# Mutating a minibinder against TsaE

The target was the bacterial tRNA threonylcarbamoyladenosine biosynthesis protein TsaE.

Target sequence: MTDSFVIDVADLQATEAFGRRLADLLFPGSVVALIGPLGAGKTQLVRAIAEGLGIKDSRVVNSPTFVLIQEYDACLPVYHFDAYRLNSPREFFELGAHEYFEGNGICLVEWADRVEECLPAERLTITIQVTGETSRRMILQASGATHARILQALL

Starting binder sequence: LPGRRLTVIAAIRRDLKRYFAAGNKDLDRVPAVALAVRGVRSVERLTPNIFEVRFRNLEGNRRTVTLVIDDVSDPDDPDGPVRFTRFYLADR

Predicted structure:
Amino acid sequence: MTDSFVIDVADLQATEAFGRRLADLLFPGSVVALIGPLGAGKTQLVRAIAEGLGIKDSRVVNSPTFVLIQEYDACLPVYHFDAYRLNSPREFFELGAHEYFEGNGICLVEWADRVEECLPAERLTITIQVTGETSRRMILQASGATHARILQALL
Amino acid sequence: LPGRRLTVIAAIRRDLKRYFAAGNKDLDRVPAVALAVRGVRSVERLTPNIFEVRFRNLEGNRRTVTLVIDDVSDPDDPDGPVRFTRFYLADR
């Protein structure tokens, strides 16, 4: 059976702490799919992960309106995708997303359910549920042995 | 796998990264680099670091993309390559 990890975070500070914890477990070639409603905290989690990877200025991490791919320089390259404004998965493919997934950086994909067919089968999926004004439930599921080690390290 | 042949956007990214990695910093040359990619029809400079690229994708469909080059050199390595960080689709 596929294992999962569930964490409840009370506020932004708890989200940031969890993002730094994840950053310590990510590896070259990691693919993290982020799923949740608008305002769920996907970009805040991306920023926290980037901070944990040593990004020089985390203020560059934002929720882009028209930007589909951002690259951040950290101890590993961070490739931040936002599929919110895509009209189809074909547009995601046209960006050359597979070149990033096959590389040695960290891929963080917001609104990943909109482009599921373009994602690698082996990935970490984080579903963020809004449970209160500041609180969230994060459900982590891994596919593939390499990403499953992230879940094992969290347990 | 879909990634066996580069898409037009991926080829532009590859060639621009090579151009900057070779130590080039002249953004005036960006249109020429992008135009050399098969399928690119035109490149228009909108601002010093923003370009509009019209191309035909691998299926022959016309597309428009806005290329933003963040000319942000590492302050600890000012002679290092120019790094660009953003591509996005414009609905045109």

Every structure and binding outcome here was predicted by computation, and none was measured in an assay.

## Step 1: E59I and Y88F

We began with E59I and Y88F in the binder, and the predicted verdict was worse binding. In the starting design, loop residue E59 formed a salt bridge with target R90, while Y88, on strand 4, lay against target F66 and V67.

The pair removed a charge and a hydroxyl, and the variant could not be placed reliably on the target. It is tempting to blame the salt bridge, but we could not separate the two mutations. The starting design remained the incumbent, our best so far.

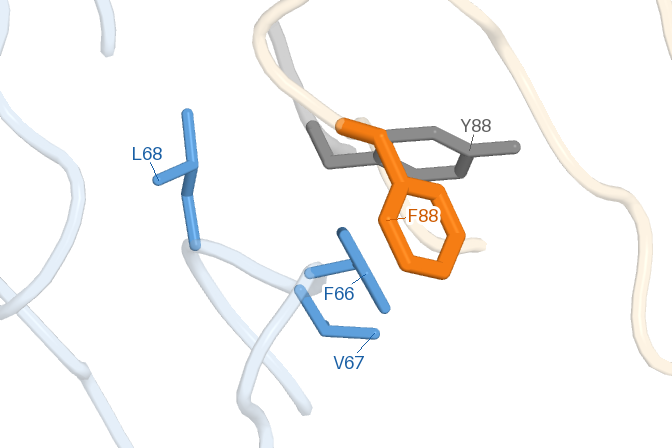
Binder mutation Y88F, with the old side chain in gray, the new one in orange, and target F66, V67 and L68 in blue. Dashes in these pictures mark polar contacts in a single prediction; the text follows the consensus of the predictions, so the two can differ.

## Step 2: Y88I

Next came Y88I, which was expected to strengthen the complex. Isoleucine touched the same target residues as tyrosine, F66 and V67, so the partners alone did not explain the gain. Its branched, nonpolar side chain generally suits a strand, and may have fitted this greasy patch better. We carried Y88I forward.

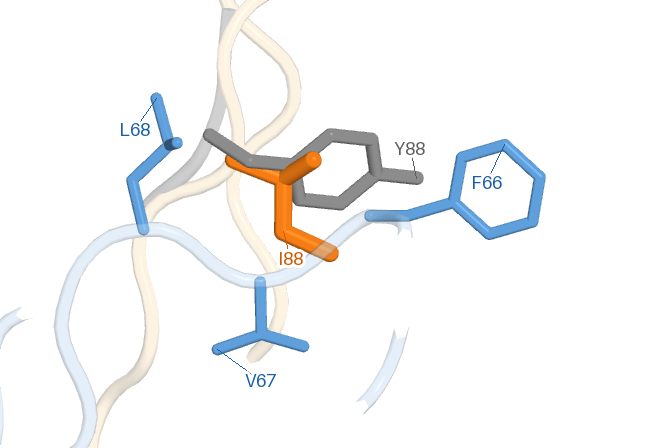
Y88I beside target F66, V67 and L68.

## Step 3: T7K and F87I

The computed outcome of T7K with F87I was a greatly destabilized complex. The binder's T7, in a loop, had nestled against target F93 and E94 and hydrogen-bonded to the backbone of E94. Its F87 had paired, backbone to backbone, with target L68 and I69.

No dependable pose emerged for the variant. A long lysine may have been a poor substitute for a compact threonine, but either mutation could have contributed. We kept neither.

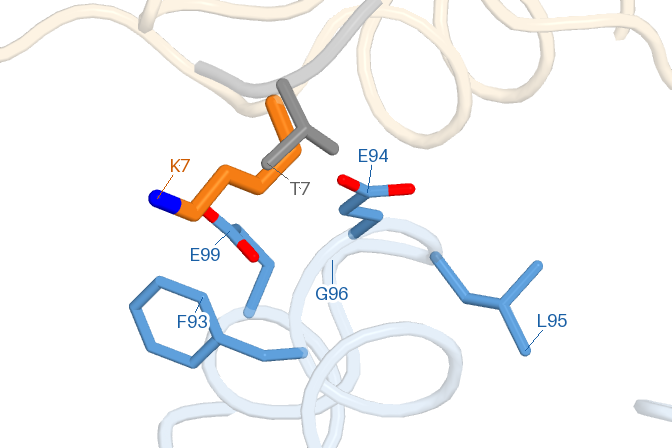
T7K beside target F93, E94 and L95.

## Step 4: N57Y and F84E

For N57Y with F84E, we logged a large drop in predicted affinity. On binder strand 2, N57 had hydrogen-bonded to target E94, and on strand 4, F84 had rested against target E71 and Y72.

The new arrangement was too uncertain to read. Glutamate might have been repelled by target E71, and tyrosine might have been too long to preserve the hydrogen bond. The incumbent stayed.

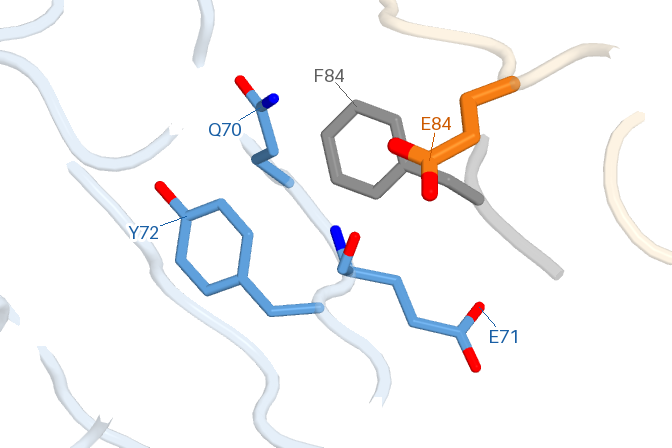
F84E beside target Q70, E71 and Y72.

## Step 5: F87N

After F87N, the modelled affinity was lower. The incumbent's F87 made backbone hydrogen bonds with target L68 and I69, while the variant had no trustworthy placement.

Why should a side chain matter to backbone bonds? Asparagine favors strands less than phenylalanine does, so it may have loosened the pairing in this version of the binder. We set the variant aside.

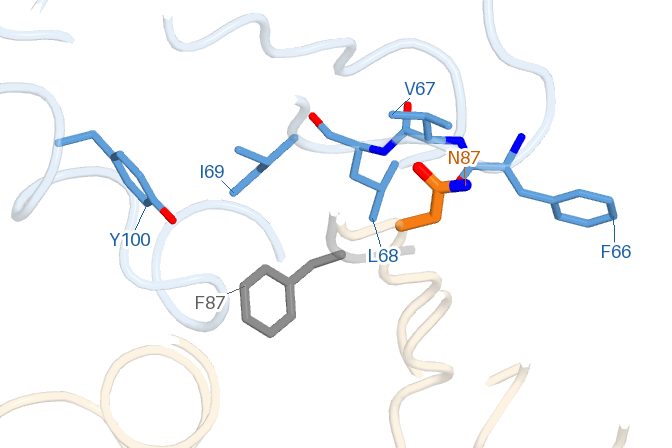
F87N beside target V67, L68 and I69.

## Step 6: T7R

With T7R, the verdict was worse predicted binding. Threonine had offered a close fit against target F93 and E94 and a bond to the E94 backbone, and we had no reliable view of what arginine did instead.

Positive charge might seem attractive near a glutamate, yet both variants with a long, basic residue here lost ground. That suggested size and hydrogen-bond geometry mattered more. We retained T7.

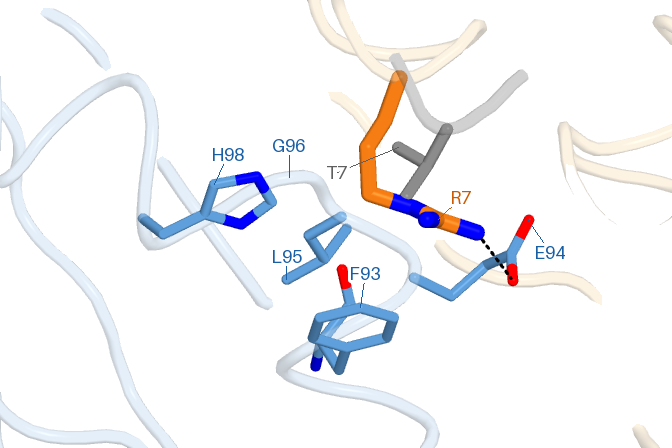
T7R beside target F93, E94 and H98.

## Step 7: R13K and L89M

Together, R13K and L89M were expected to weaken the complex greatly. From binder helix 1, R13 had formed a salt bridge with target E71, and had both touched and hydrogen-bonded to target Y100. The binder's L89 had leaned on target L68 and E91.

Both mutations looked conservative, but no convincing pose resulted. Lysine keeps the charge while giving up arginine's flat, multiply bonding tip, and methionine is more flexible than leucine. Either difference could have mattered, and both mutations were dropped.

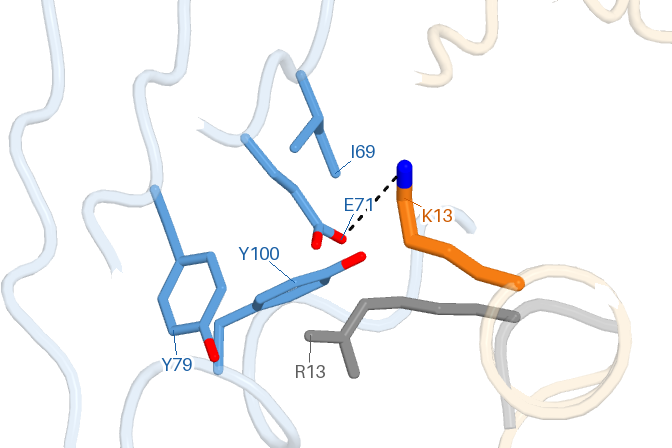
R13K beside target E71, Y79 and Y100.

## Step 8: D91L

The predicted outcome of D91L was a more stable complex. At this position on binder strand 4, neither residue held a steady contact with the target. Elsewhere, contacts actually disappeared: the salt bridge from D74 to target K56, the backbone bond from F87 to target L68, and the packing of I88 against target F66.

So the contacts did not explain the gain. Shedding a negative charge may have helped against a glutamate-rich site. D91L joined the incumbent.

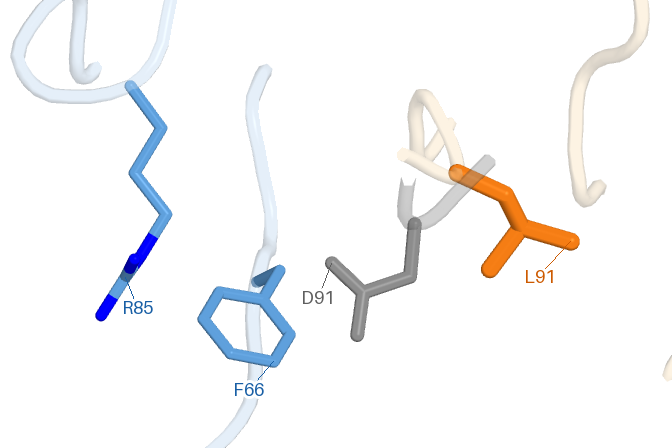
D91L with target F66 and R85.

## Step 9: V68R

For V68R, we logged improved computed affinity. Neither valine nor arginine, on binder strand 3, touched the target consistently at this stage. However, the binder's R63 gained a salt bridge with target E91, and its I88 gained packing against target L68 and I69.

The benefit may therefore have been indirect, through charge or a change in how the binder sat. We kept V68R.

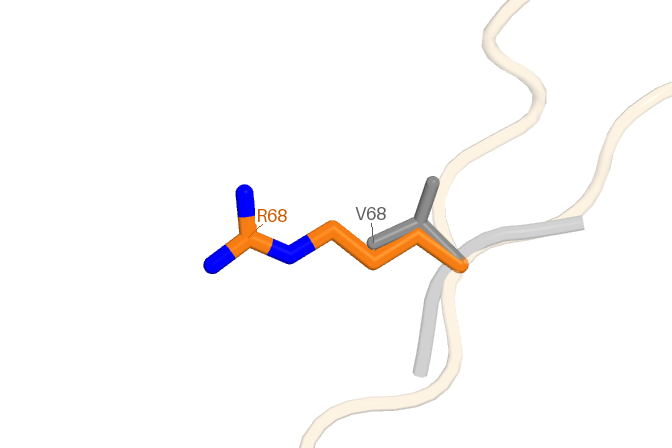
V68R, with no target residue near enough to be drawn.

## Step 10: N57Y

After N57Y alone, the predicted affinity was lower. Tyrosine still touched target E94 but lacked asparagine's hydrogen bond to it. The binder's I9 and R63 also stopped packing against that glutamate, and its E59 lost the salt bridge to target R90.

A new contact between binder R4 and target H98 apparently did not compensate. The bulky ring probably disturbed the cluster around target E94, and we stayed with N57.

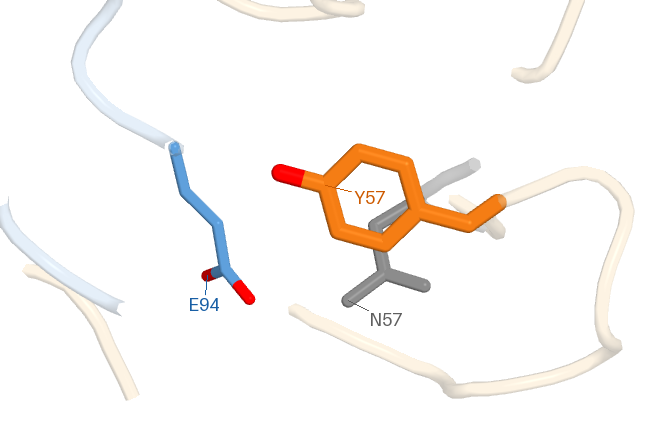
N57Y beside target E94.

## Step 11: N61E and F87N

For N61E with F87N, the modelled verdict was improved binding. On binder strand 3, N61 had lacked a steady partner, whereas E61 formed a salt bridge with target R90. The binder's N87 kept phenylalanine's contact with target Q70 and added a hydrogen bond to the backbone of target E71. That glutamate lost its salt bridge to binder R13, and its bond to the backbone of binder R86 was rearranged.

Recall that F87N alone had lowered predicted affinity. Back then, position 87 paired with target L68 and I69; by now it faced Q70, where an amide plausibly fitted better. Alternatively, E61 may have supplied the gain. Both mutations went forward.

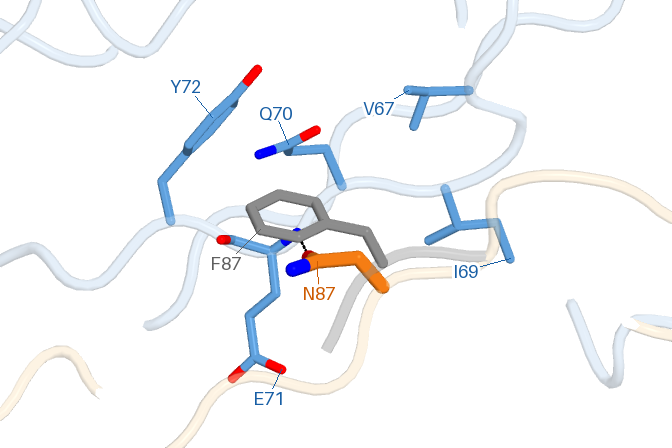
F87N beside target Q70, E71 and Y72.

## Step 12: V72K

V72K was expected to leave the complex about as strong as before. In a binder loop, valine had sat against target D73. Lysine only grazed that aspartate, and binder D74 lost a salt bridge with target K56, a contact that came and went between variants.

Placing opposite charges near each other was evidently not enough to pair them. We kept the incumbent.

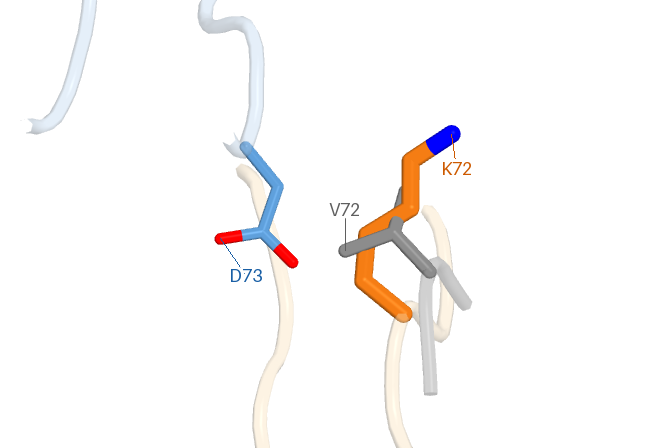
V72K beside target D73.

## Step 13: E59L

The computed outcome of E59L was an essentially unchanged stability of the complex. The binder's glutamate had formed a salt bridge with target R90, which leucine hardly reached. Since E61 had given the binder another partner for that arginine, E59 may have been dispensable by then. The mutation was not carried forward.

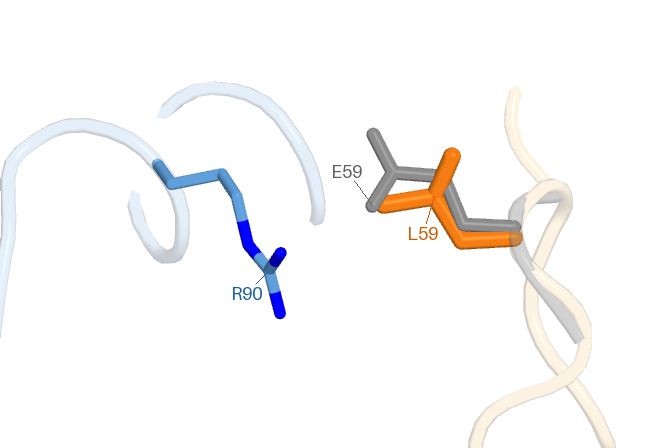
E59L beside target R90.

## Step 14: R83H and L89I

For R83H with L89I, we logged about the same predicted affinity. In a binder loop, histidine replaced arginine's salt bridge to target D73 with a marginal contact. At position 89, isoleucine lay against target V67 just as leucine had.

Perhaps that bridge contributed little and either nonpolar residue served, although opposing effects could have cancelled. The incumbent held.

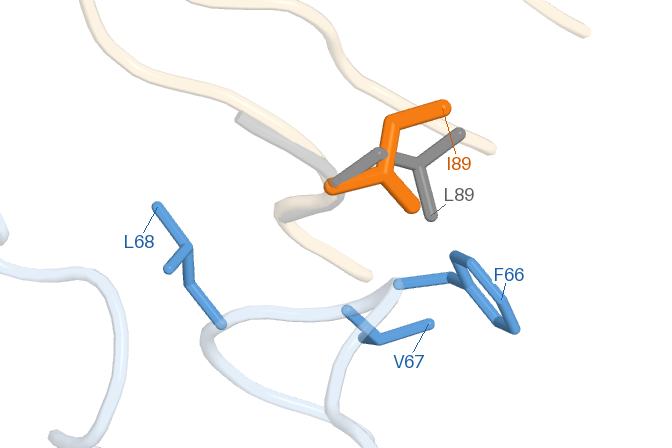
L89I beside target F66, V67 and L68.

## Step 15: F55Y and R86I

After F55Y and R86I, the modelled affinity was higher. On binder strand 2, F55 had only brushed target E94, while tyrosine pressed against it and supplied a hydrogen bond. Isoleucine at 86 gave up a salt bridge with target E71 but kept the backbone hydrogen bond. Meanwhile, binder N87 gained a hydrogen bond to target Q70, and binder D74 lost its bridge to target K56.

The added hydroxyl and the strand-favoring isoleucine were both plausible contributors, and we kept the pair.

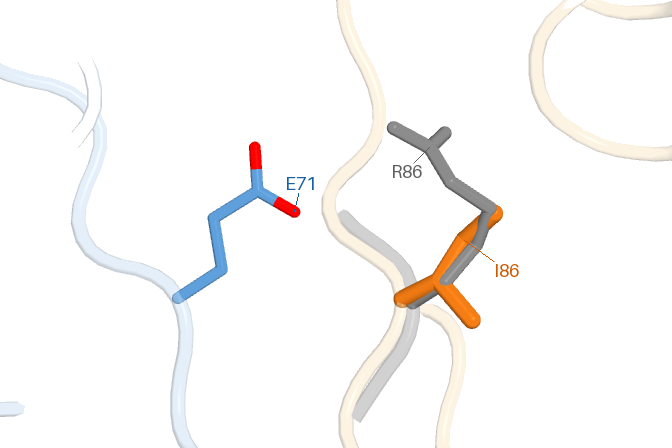
R86I beside target E71.

## Step 16: I9V

With I9V, the verdict was roughly steady predicted binding. Isoleucine, on binder helix 1, had touched target E94 and L95, whereas the shorter valine reached only L95. Binder R4 gained a salt bridge with target E99, which may have offset the loss. We retained I9.

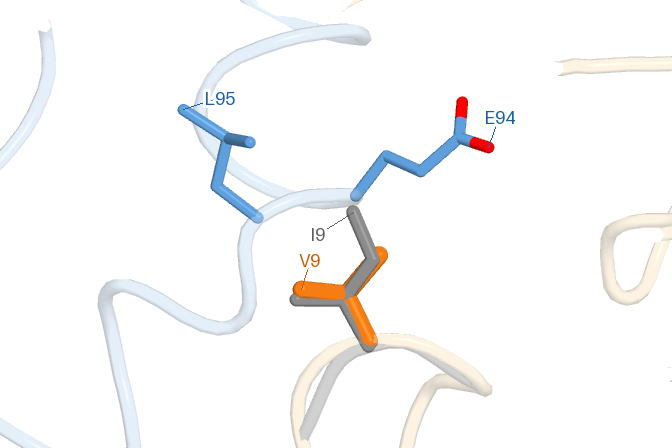
I9V beside target E94 and L95.

## F55Y, N61E, V68R, R86I, F87N, Y88I and D91L together

The best design overall was the incumbent from step 15, which was predicted to bind far better than the start and had a confidently modelled interface.

Final binder sequence: LPGRRLTVIAAIRRDLKRYFAAGNKDLDRVPAVALAVRGVRSVERLTPNIFEVRYRNLEGERRTVTLRIDDVSDPDDPDGPVRFTINILALR

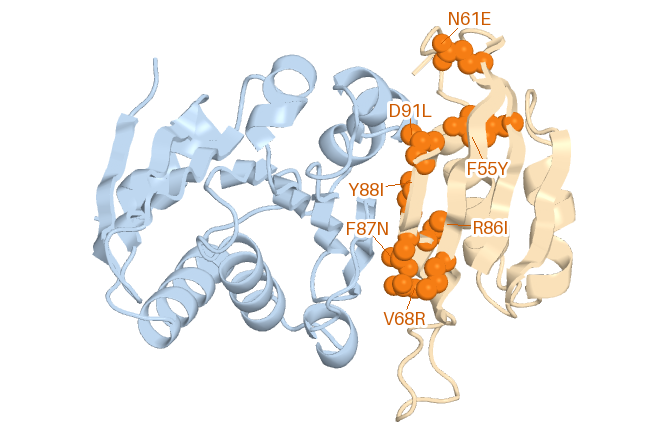
The whole final complex, with the target in pale blue, the binder in pale orange, and side chains that differ from the start as orange spheres.

So what did TsaE want from a binder? First, the predictions favored a strand running along target V67 to E71. In the final model, binder I88 made the backbone bonds to target L68 and I69 that F87 once made, suggesting the pairing had shifted. Nonpolar side chains suited positions 88, 89 and 91, with L91 now touching target E91 and L95. Polar N87 and R68 hydrogen-bonded to target Q70.

Second, they favored surrounding target E94 with a small threonine at binder position 7, an aliphatic residue at 9, hydrogen-bond donors Y55 and N57, and positively charged R63. Alongside these, binder R13 bonded to target Y79 and Y100, and an acid at 61 paired with target R90.

The predictions argued against a long, basic residue at binder position 7 or a bulky ring at 57. F84E and R13K also deserved caution, though each was tested only in a pair. Extra charge near target D73 brought no predicted benefit, and asparagine at 87 was favored only in a design where it faced target Q70 and was accompanied by E61.